# Side-chain swaps in a minibinder against an alphaproteobacterial host attachment protein

The target is a host attachment protein from Alphaproteobacteria.

Target sequence: MHKKLVIVADGSRAQLLSAKGRKLHTVLHEMENKDLGTHDTQLRKEGRTGGGHFYDPHSSTKCLEKECFAKDLSQEIKMRLLKGAFESIILVASPQMLGMLRKQLNSHITVDRSLCLEATHMNIEQLEDRIFD

Starting binder sequence: SMALTLTLREVKDVSQLLLKYMAEEYSEEFVERNRKINEKQYDEMMKKYGSPDKSVTVRLVEDKNGLYFPLFPN

This is the structural model for those sequences.
């Protein structure tokens, strides 16, 4: 029985699941993009005239929020492939996230299937129907 | 487990994440021993290859000595 690692992701959240055969068995991990970045542009405002610390370590080393999230997710995928007994992966992701994940993953990882689909809101039964037809 | 081709930077990042999860299953002493092994192996890989962007093929080893990345000649 060959296990597969299933990734369901968009720019805001991701799930990693185990699968065998045509069934999703376990949600192994869930991730959220904590830094949506909407307020980071306010850190560039000058205008603190008499108070406050100007130094903000985020303003010069800030990662783009979706690229950082994709990098974090790819690290999680790699760790689970190295530790677990998975033979391959299935990717289910939005177009942008799928592109970023493909860039982070190397050609030695067997990708059984890639679905360009925003499915982070789907339940297990819906996911099974879309992944396993 | 499978073998993956990772940059040395990626090996470091994944090792740190692995240690975080090991702390949930293993004693603090076991985790600390593995952290030191991984740090030493990373330092040796950096001396050998000279760049964190160099790619190596790694596999996670689990035995009586711990859970670690053995050194690879690539």
């Amino acid at each position: 029985m060959h296990k597969k690692l299933v990734i369901v992701a968009d720019g805001s959240r991701a799930q990693l699941l185990s699968a065998k055969g045509r069934k999703l068995h376990t949600v192994l991990h869930e991730m959220e993009n904590k830094d949506l970045g909407t307020h980071d542009t306010q850190l560039r405002k000058e205008g603190r005239t008499g108070g406050g610390h100007f130094y903000d370590p985020h303003s010069s080393t800030k990662c783009l929020e979706k690229e950082c999230f994709a990098k974090d997710l790819s690290q999680e995928i790699k760790m689970r492939l190295l530790k677990g007994a998975f033979e391959s992966i299935i990717l289910v992701a939005s177009p942008q996230m799928l592109g970023m994940l493909r860039k982070q993953l190397n050609s030695h990882i067997t990708v059984d299937r890639s679905l360009c689909l925003e499915a982070t809101h789907m339940n297990i039964e819906q996911l099974e129907d879309r992944i396993f037809d | 487990s499978m073998a993956l081709t990772l940059t040395l930077r990626e090996v470091k990042d994944v090792s740190q994440l692995l240690l975080k999860y090991m702390a949930e299953e293993y004693s603090e002493e076991f985790v600390e021993r593995n952290r030191k092994i991984n740090e030493k192996q990373y330092d040796e890989m950096m001396k050998k290859y000279g760049s964190p962007d160099k790619s190596v093929t790694v596999r996670l080893v689990e035995d009586k000595n711990g859970l670690y990345f053995p050194l690879f000649p690539n």

All structures and effects described here come from computational prediction, not from measurement.

## Design 1: Glu10Arg/Tyr21Pro

The reference, meaning the best design so far, is initially the starting binder. In its first helix, Glu10 forms a salt bridge with target Lys78, while Tyr21 hydrogen-bonds to target His29 and Glu76 and lies against Met79. Relative to this reference, Glu10Arg/Tyr21Pro sharply lowers predicted affinity.

No reliable bound arrangement emerges. Either swap could be responsible: arginine brings a positive charge toward a lysine, and proline tends to break a helix.

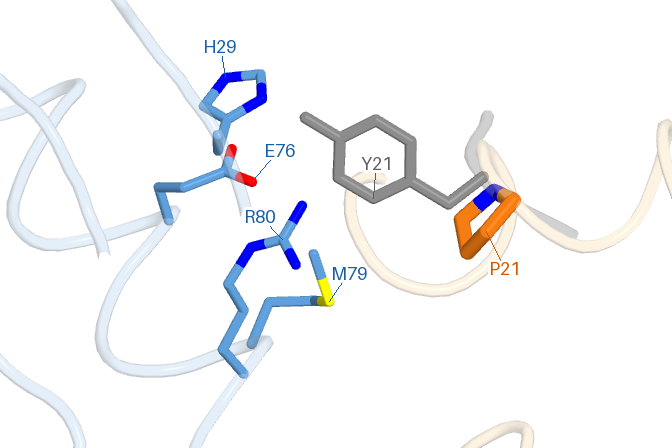
Tyr21Pro laid onto the reference pose, with the old side chain gray, the new one orange, and target His29, Glu76, Met79 and Arg80 blue. Dashes in these pictures mark polar contacts in a single prediction; the discussion ignores those that don't recur across predictions.

## Design 2: Tyr21Trp

Binder Tyr21, the partner of target His29, Glu76 and Met79, now changes alone. Tyr21Trp is predicted to yield a looser binder.

Tryptophan gives up those contacts and rests against target Lys83, while binder Thr5 gains contact with target His108. The larger ring probably cannot place its donor where the tyrosine hydroxyl sits.

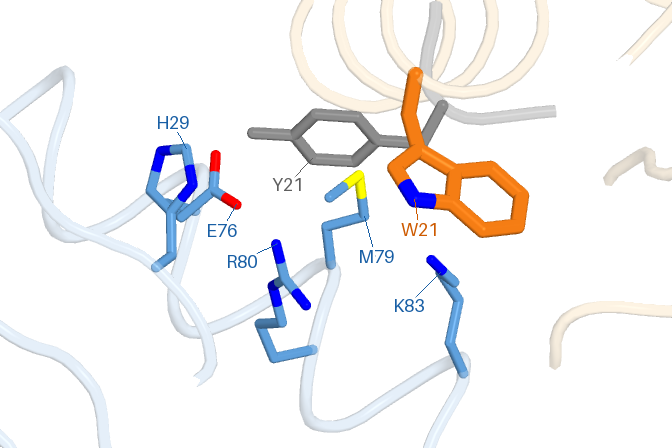
Tyr21Trp with target His29, Glu76, Met79 and Lys83.

## Design 3: Ser1Ala/Asp13Phe

Binder Ser1 shares a backbone hydrogen bond with target Gly84, and helical Asp13 only grazes target Gln75. The Ser1Ala/Asp13Phe pair reduces modelled affinity.

Ala1 lacks the hydrogen bond. Phe13 settles against target Gln75, but binder Leu17 loses its contact there, so the ring may merely displace an existing interaction. The two effects cannot be separated.

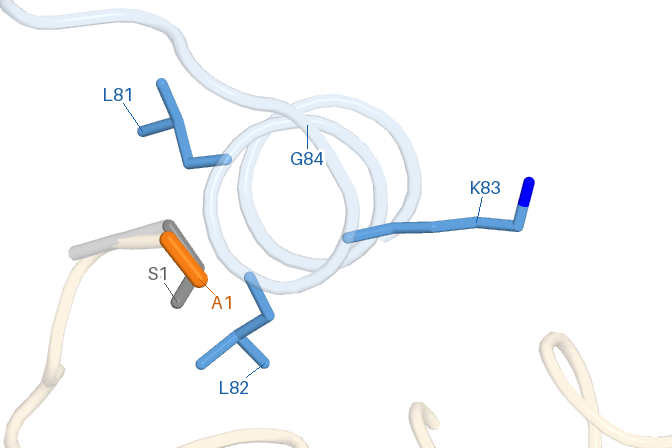
Ser1Ala with target Leu81, Leu82, Lys83 and Gly84.

## Design 4: Leu4Tyr/Thr5Val/Phe69Tyr

On the binder's first strand, Leu4 nestles among target Lys78, Leu81, Leu82 and Ile109, and the Thr5 backbone bonds to target Asn106. On its third, Phe69 meets target Leu82. Under Leu4Tyr/Thr5Val/Phe69Tyr, computed affinity goes down steeply.

The binder's placement becomes uncertain. Both tyrosines bring hydroxyls to largely nonpolar contacts, a plausible cost, although this design cannot assign the loss to one swap.

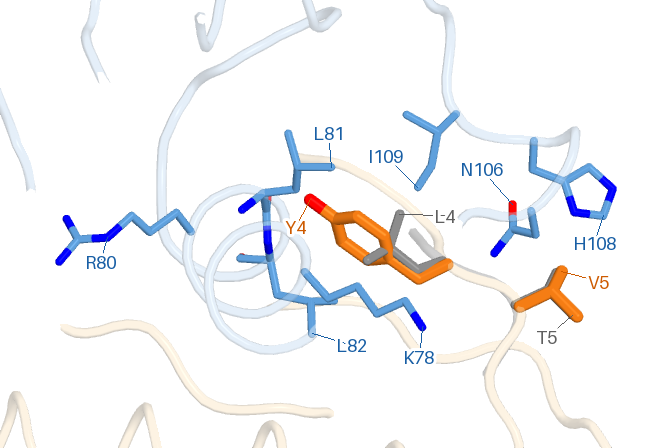
Leu4Tyr/Thr5Val laid onto the reference pose, with target Lys78, Leu81, Leu82, Asn106 and Ile109.

## Design 5: Leu4Tyr

This design isolates binder Leu4, surrounded by target Lys78, Leu81, Leu82 and Ile109. The predicted effect of Leu4Tyr is strongly unfavorable for binding.

Again there is no dependable complex, so this swap suffices for a loss like that of design 4. The site probably fits a compact aliphatic group better than a long, rigid phenol.

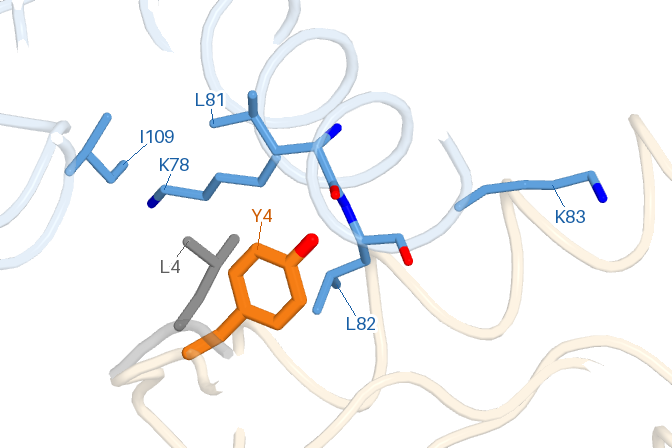
Leu4Tyr laid onto the reference pose, with target Lys78, Leu81, Leu82 and Ile109.

## Design 6: Leu6Gln

Further along the strand, binder Leu6 leans on target Lys78. Leu6Gln is predicted to be highly detrimental to binding.

The resulting contacts cannot be assigned with confidence. Lysine has a hydrocarbon stem beneath its charge, which leucine may cover better than a polar amide does. Glutamine could also disturb the binder's own core.

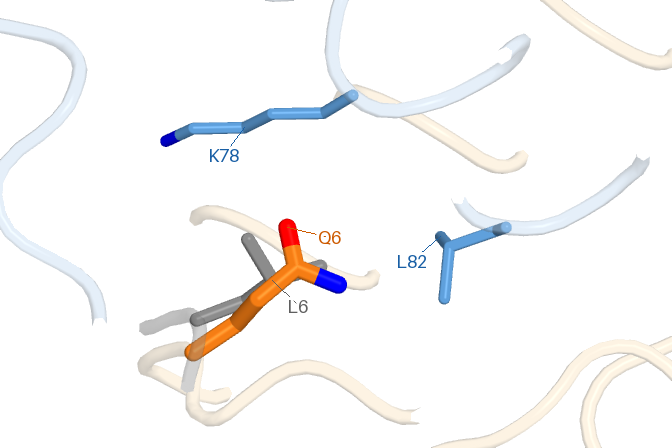
Leu6Gln with target Lys78 and Leu82.

## Design 7: Ser1Asp/Leu17Ile

Binder Ser1 bonds through its backbone to target Gly84, and binder Leu17 spans Gln75, Glu76 and Met79 on the target helix. Against the reference, Ser1Asp/Leu17Ile greatly lowers expected affinity.

No convincing binding mode remains. Isoleucine branches closer to the backbone and may miss leucine's partners, but the new charge at the binder's amino terminus could also be responsible.

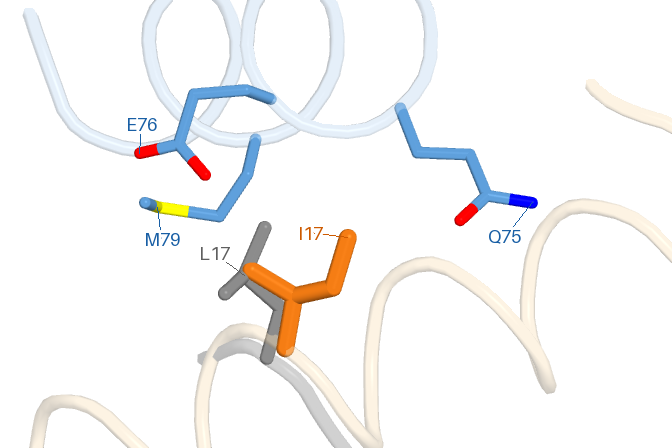
Leu17Ile with target Gln75, Glu76 and Met79.

## Design 8: Asp13Tyr

Binder Asp13 makes only glancing contact with target Gln75. Asp13Tyr yields a binder predicted to hold the target more loosely.

Tyrosine engages Gln75 no better, while binder Leu17 loses contact with target Glu76 and binder Tyr21 loses its bond to target His29. Bulk here seems to unsettle neighboring helix contacts, in keeping with design 3.

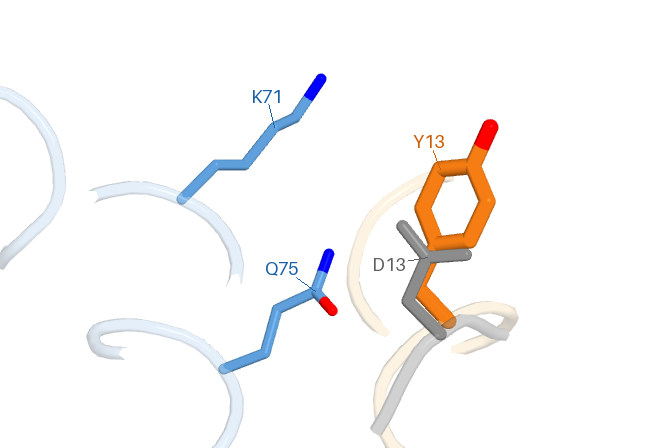
Asp13Tyr with target Lys71 and Gln75.

## Design 9: Glu10Trp/Asp13Asn

Binder Glu10 pairs with target Lys78, and binder Asp13 brushes target Gln75. The Glu10Trp/Asp13Asn combination severely reduces predicted affinity.

The complex is too uncertain to interpret. Removing both carboxylates, including the salt-bridge partner, is a likely cause, though tryptophan's bulk may contribute.

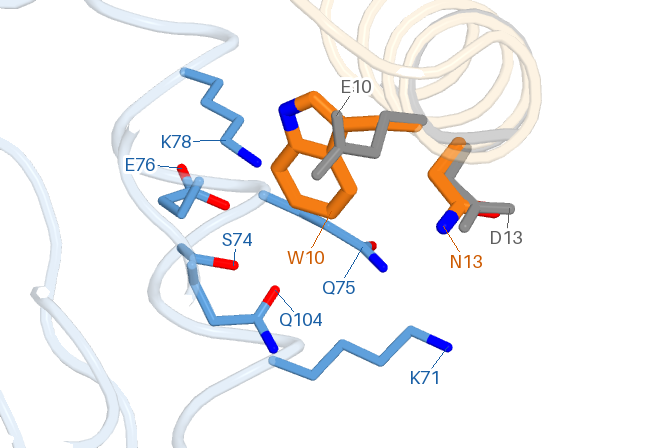
Glu10Trp/Asp13Asn laid onto the reference pose, with target Lys71, Gln75 and Lys78.

## Design 10: Val14Leu/Leu60Trp

Val14 in the binder's helix touches target Met79, and Leu60 on its second strand contacts target Leu82 and Lys83. Under Val14Leu/Leu60Trp, modelled affinity goes down.

Leu14 trades Met79 for target Gln75 and Lys78, and Trp60 keeps only Leu82. Binder Ser1 gains a bond to the target's Leu82 backbone, but binder Leu17 loses target Glu76. The two larger residues may shift the fit without improving it.

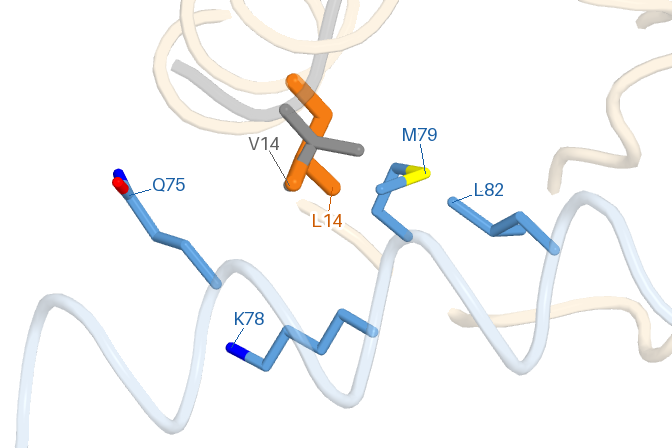
Val14Leu with target Gln75, Lys78, Met79 and Leu82.

## Design 11: Tyr21His/Leu71Lys

Binder Tyr21 engages target His29, Glu76 and Met79, whereas Leu71 on the third strand has no consistent target partner. The computed effect of Tyr21His/Leu71Lys is favorable for binding, and this design becomes the reference.

His21 loses the bond to His29 but keeps the Glu76 bond and the packing against Glu76 and Met79. Binder Tyr68 now reaches target Lys83, while binder Phe69 leaves target Leu82. A smaller polar ring may fit better, or Lys71 may reposition the third strand.

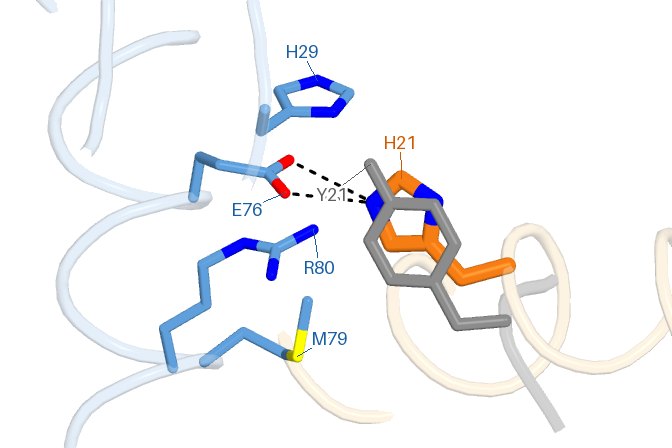
Tyr21His with target His29, Glu76, Met79 and Arg80.

## Design 12: Val14Ile

Binder Val14 sits against target Met79. Val14Ile is predicted to benefit binding and is carried into the new reference.

Isoleucine retains Met79 and adds target Lys78. It preserves valine's branching near the backbone, so its extra carbon probably extends the contact without reorienting it.

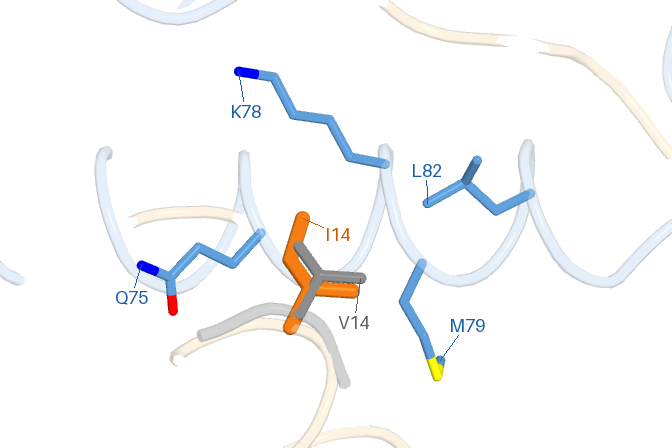
Val14Ile with target Gln75, Lys78, Met79 and Leu82.

## Design 13: Ser1Ala/Ile14Leu/Arg59Gln

Binder Ser1 now only skims target Leu81 through Gly84, binder Ile14 contacts target Lys78 and Met79, and Arg59 on the second strand grazes target Leu82. Compared with the reference, Ser1Ala/Ile14Leu/Arg59Gln sharply lowers predicted affinity.

Ala1 and Gln59 remain marginal. Leu14 keeps Met79 but exchanges Lys78 for Leu82, and binder Met2 and Leu4 lose target Glu87 and Ile109, respectively. Leucine's shape is a suspect, as in design 10, but neither design isolates it.

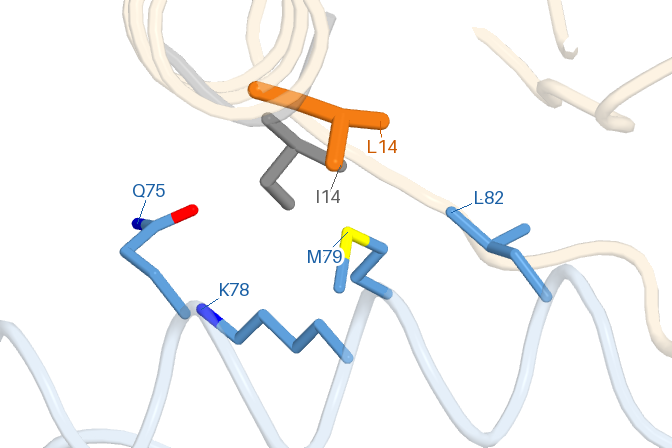
Ile14Leu with target Gln75, Lys78, Met79 and Leu82.

## Design 14: Thr5Ile

Binder Thr5 hydrogen-bonds through its backbone to target Asn106. Thr5Ile yields a binder predicted to be about equivalent to the reference, and the swap is not kept.

The bond persists, as suits a main-chain interaction. Ile5 adds contact with target His108, and binder Leu67 with target Lys83, but these apparently contribute little.

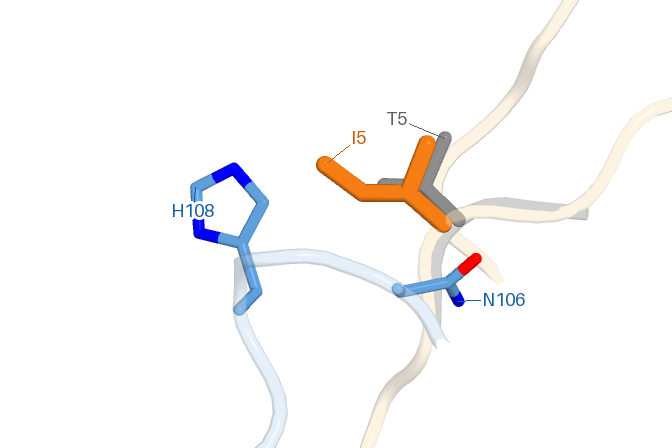
Thr5Ile with target Asn106 and His108.

## Design 15: Leu4Tyr/Thr5His/Glu10Asp

Binder Leu4 lies against target Lys78, Leu82 and Ile109, Thr5 bonds to target Asn106, and Glu10 pairs with target Lys78. Leu4Tyr/Thr5His/Glu10Asp greatly reduces computed affinity.

No trustworthy pose results. Given design 5, Leu4Tyr could explain the loss, which leaves open whether the shorter aspartate can sustain the salt bridge.

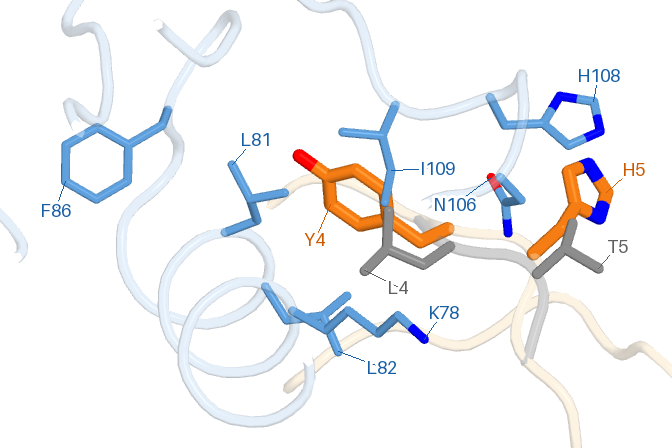
Leu4Tyr/Thr5His with target Lys78, Leu82, Asn106, His108 and Ile109.

## Design 16: Tyr26Arg/Val58Leu/Pro70Trp

In the binder, loop residue Tyr26 and third-strand Pro70 have no lasting target contact, and second-strand Val58 brushes target Leu82. Under Tyr26Arg/Val58Leu/Pro70Trp, predicted affinity goes up, and all three swaps enter the reference.

Trp70 now lies against Leu82, while Leu58 remains marginal and Arg26 finds no steady partner. Binder Ile14 also reaches target Leu82, and binder Leu60 releases target Lys83. Fuller burial of Leu82 is a plausible reason, although removing proline may also regularize the strand, and no swap can be credited alone.

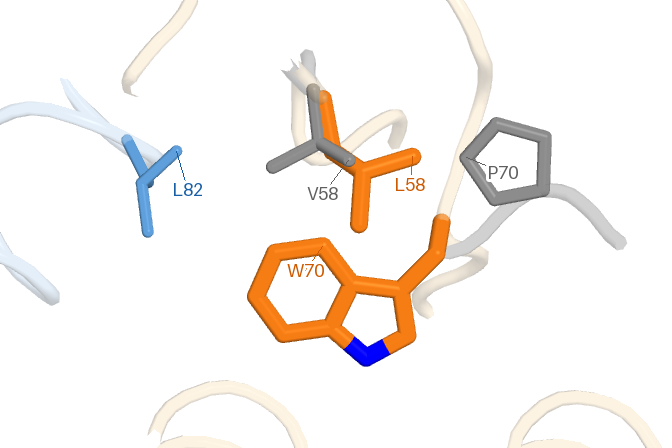
Val58Leu/Pro70Trp with target Leu82.

## Design 17: Thr5His/Leu18Asp

Binder Thr5 makes its backbone bond to target Asn106, and helical Leu18 rests on target Lys83. Thr5His/Leu18Asp is predicted to be roughly neutral for binding, so the reference stands.

His5 preserves the bond. Asp18 touches target Met79 and Lys83 and forms a salt bridge with the latter, which binder Leu60 also regains. The cost of stripping water from the charges may cancel the benefit of pairing them.

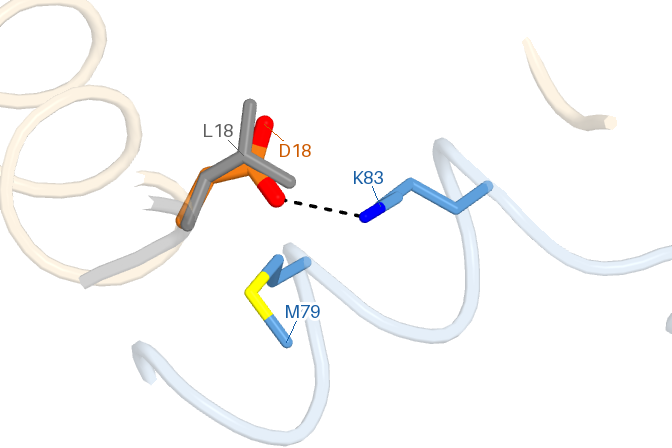
Leu18Asp with target Met79 and Lys83.

## What the target asks of a binder

Design 16 is the best overall and is predicted to bind far better than the start. It carries Val14Ile/Tyr21His/Tyr26Arg/Val58Leu/Pro70Trp/Leu71Lys.

Final binder sequence: SMALTLTLREVKDISQLLLKHMAEERSEEFVERNRKINEKQYDEMMKKYGSPDKSVTLRLVEDKNGLYFWKFPN

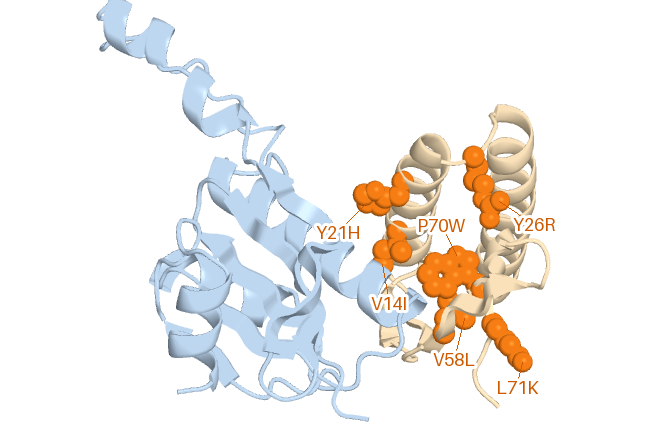
The final complex, with the target pale blue, the binder pale orange and side chains that differ from the start as orange spheres.

The predictions favor nonpolar cover along the target helix from Gln75 to Lys83. Binder position 4 suits leucine and position 14 isoleucine, both meeting target Lys78 and Leu82. Binder Leu6 and Leu17 are worth retaining, while Leu60 and Trp70 cover target Leu82 and binder Tyr68 meets target Lys83.

The favored polar groups are glutamate at binder position 10 for target Lys78, aspartate at 13, which bonds to target Gln75 in the final complex, and a hydrogen-bonding ring such as histidine at 21 for target Glu76. Binder residues 1, 2 and 5 supply backbone bonds to target Gly84, Leu81 and Asn106, and position 5 tolerates different side chains.

Single swaps argue against tyrosine at binder position 4 or 13, glutamine at 6 and tryptophan at 21. Combined swaps suggest, less firmly, avoiding leucine at 14, proline in the helix and loss of the acid at 10. New contacts alone do not ensure a predicted gain, and are most promising when the central ones stay intact.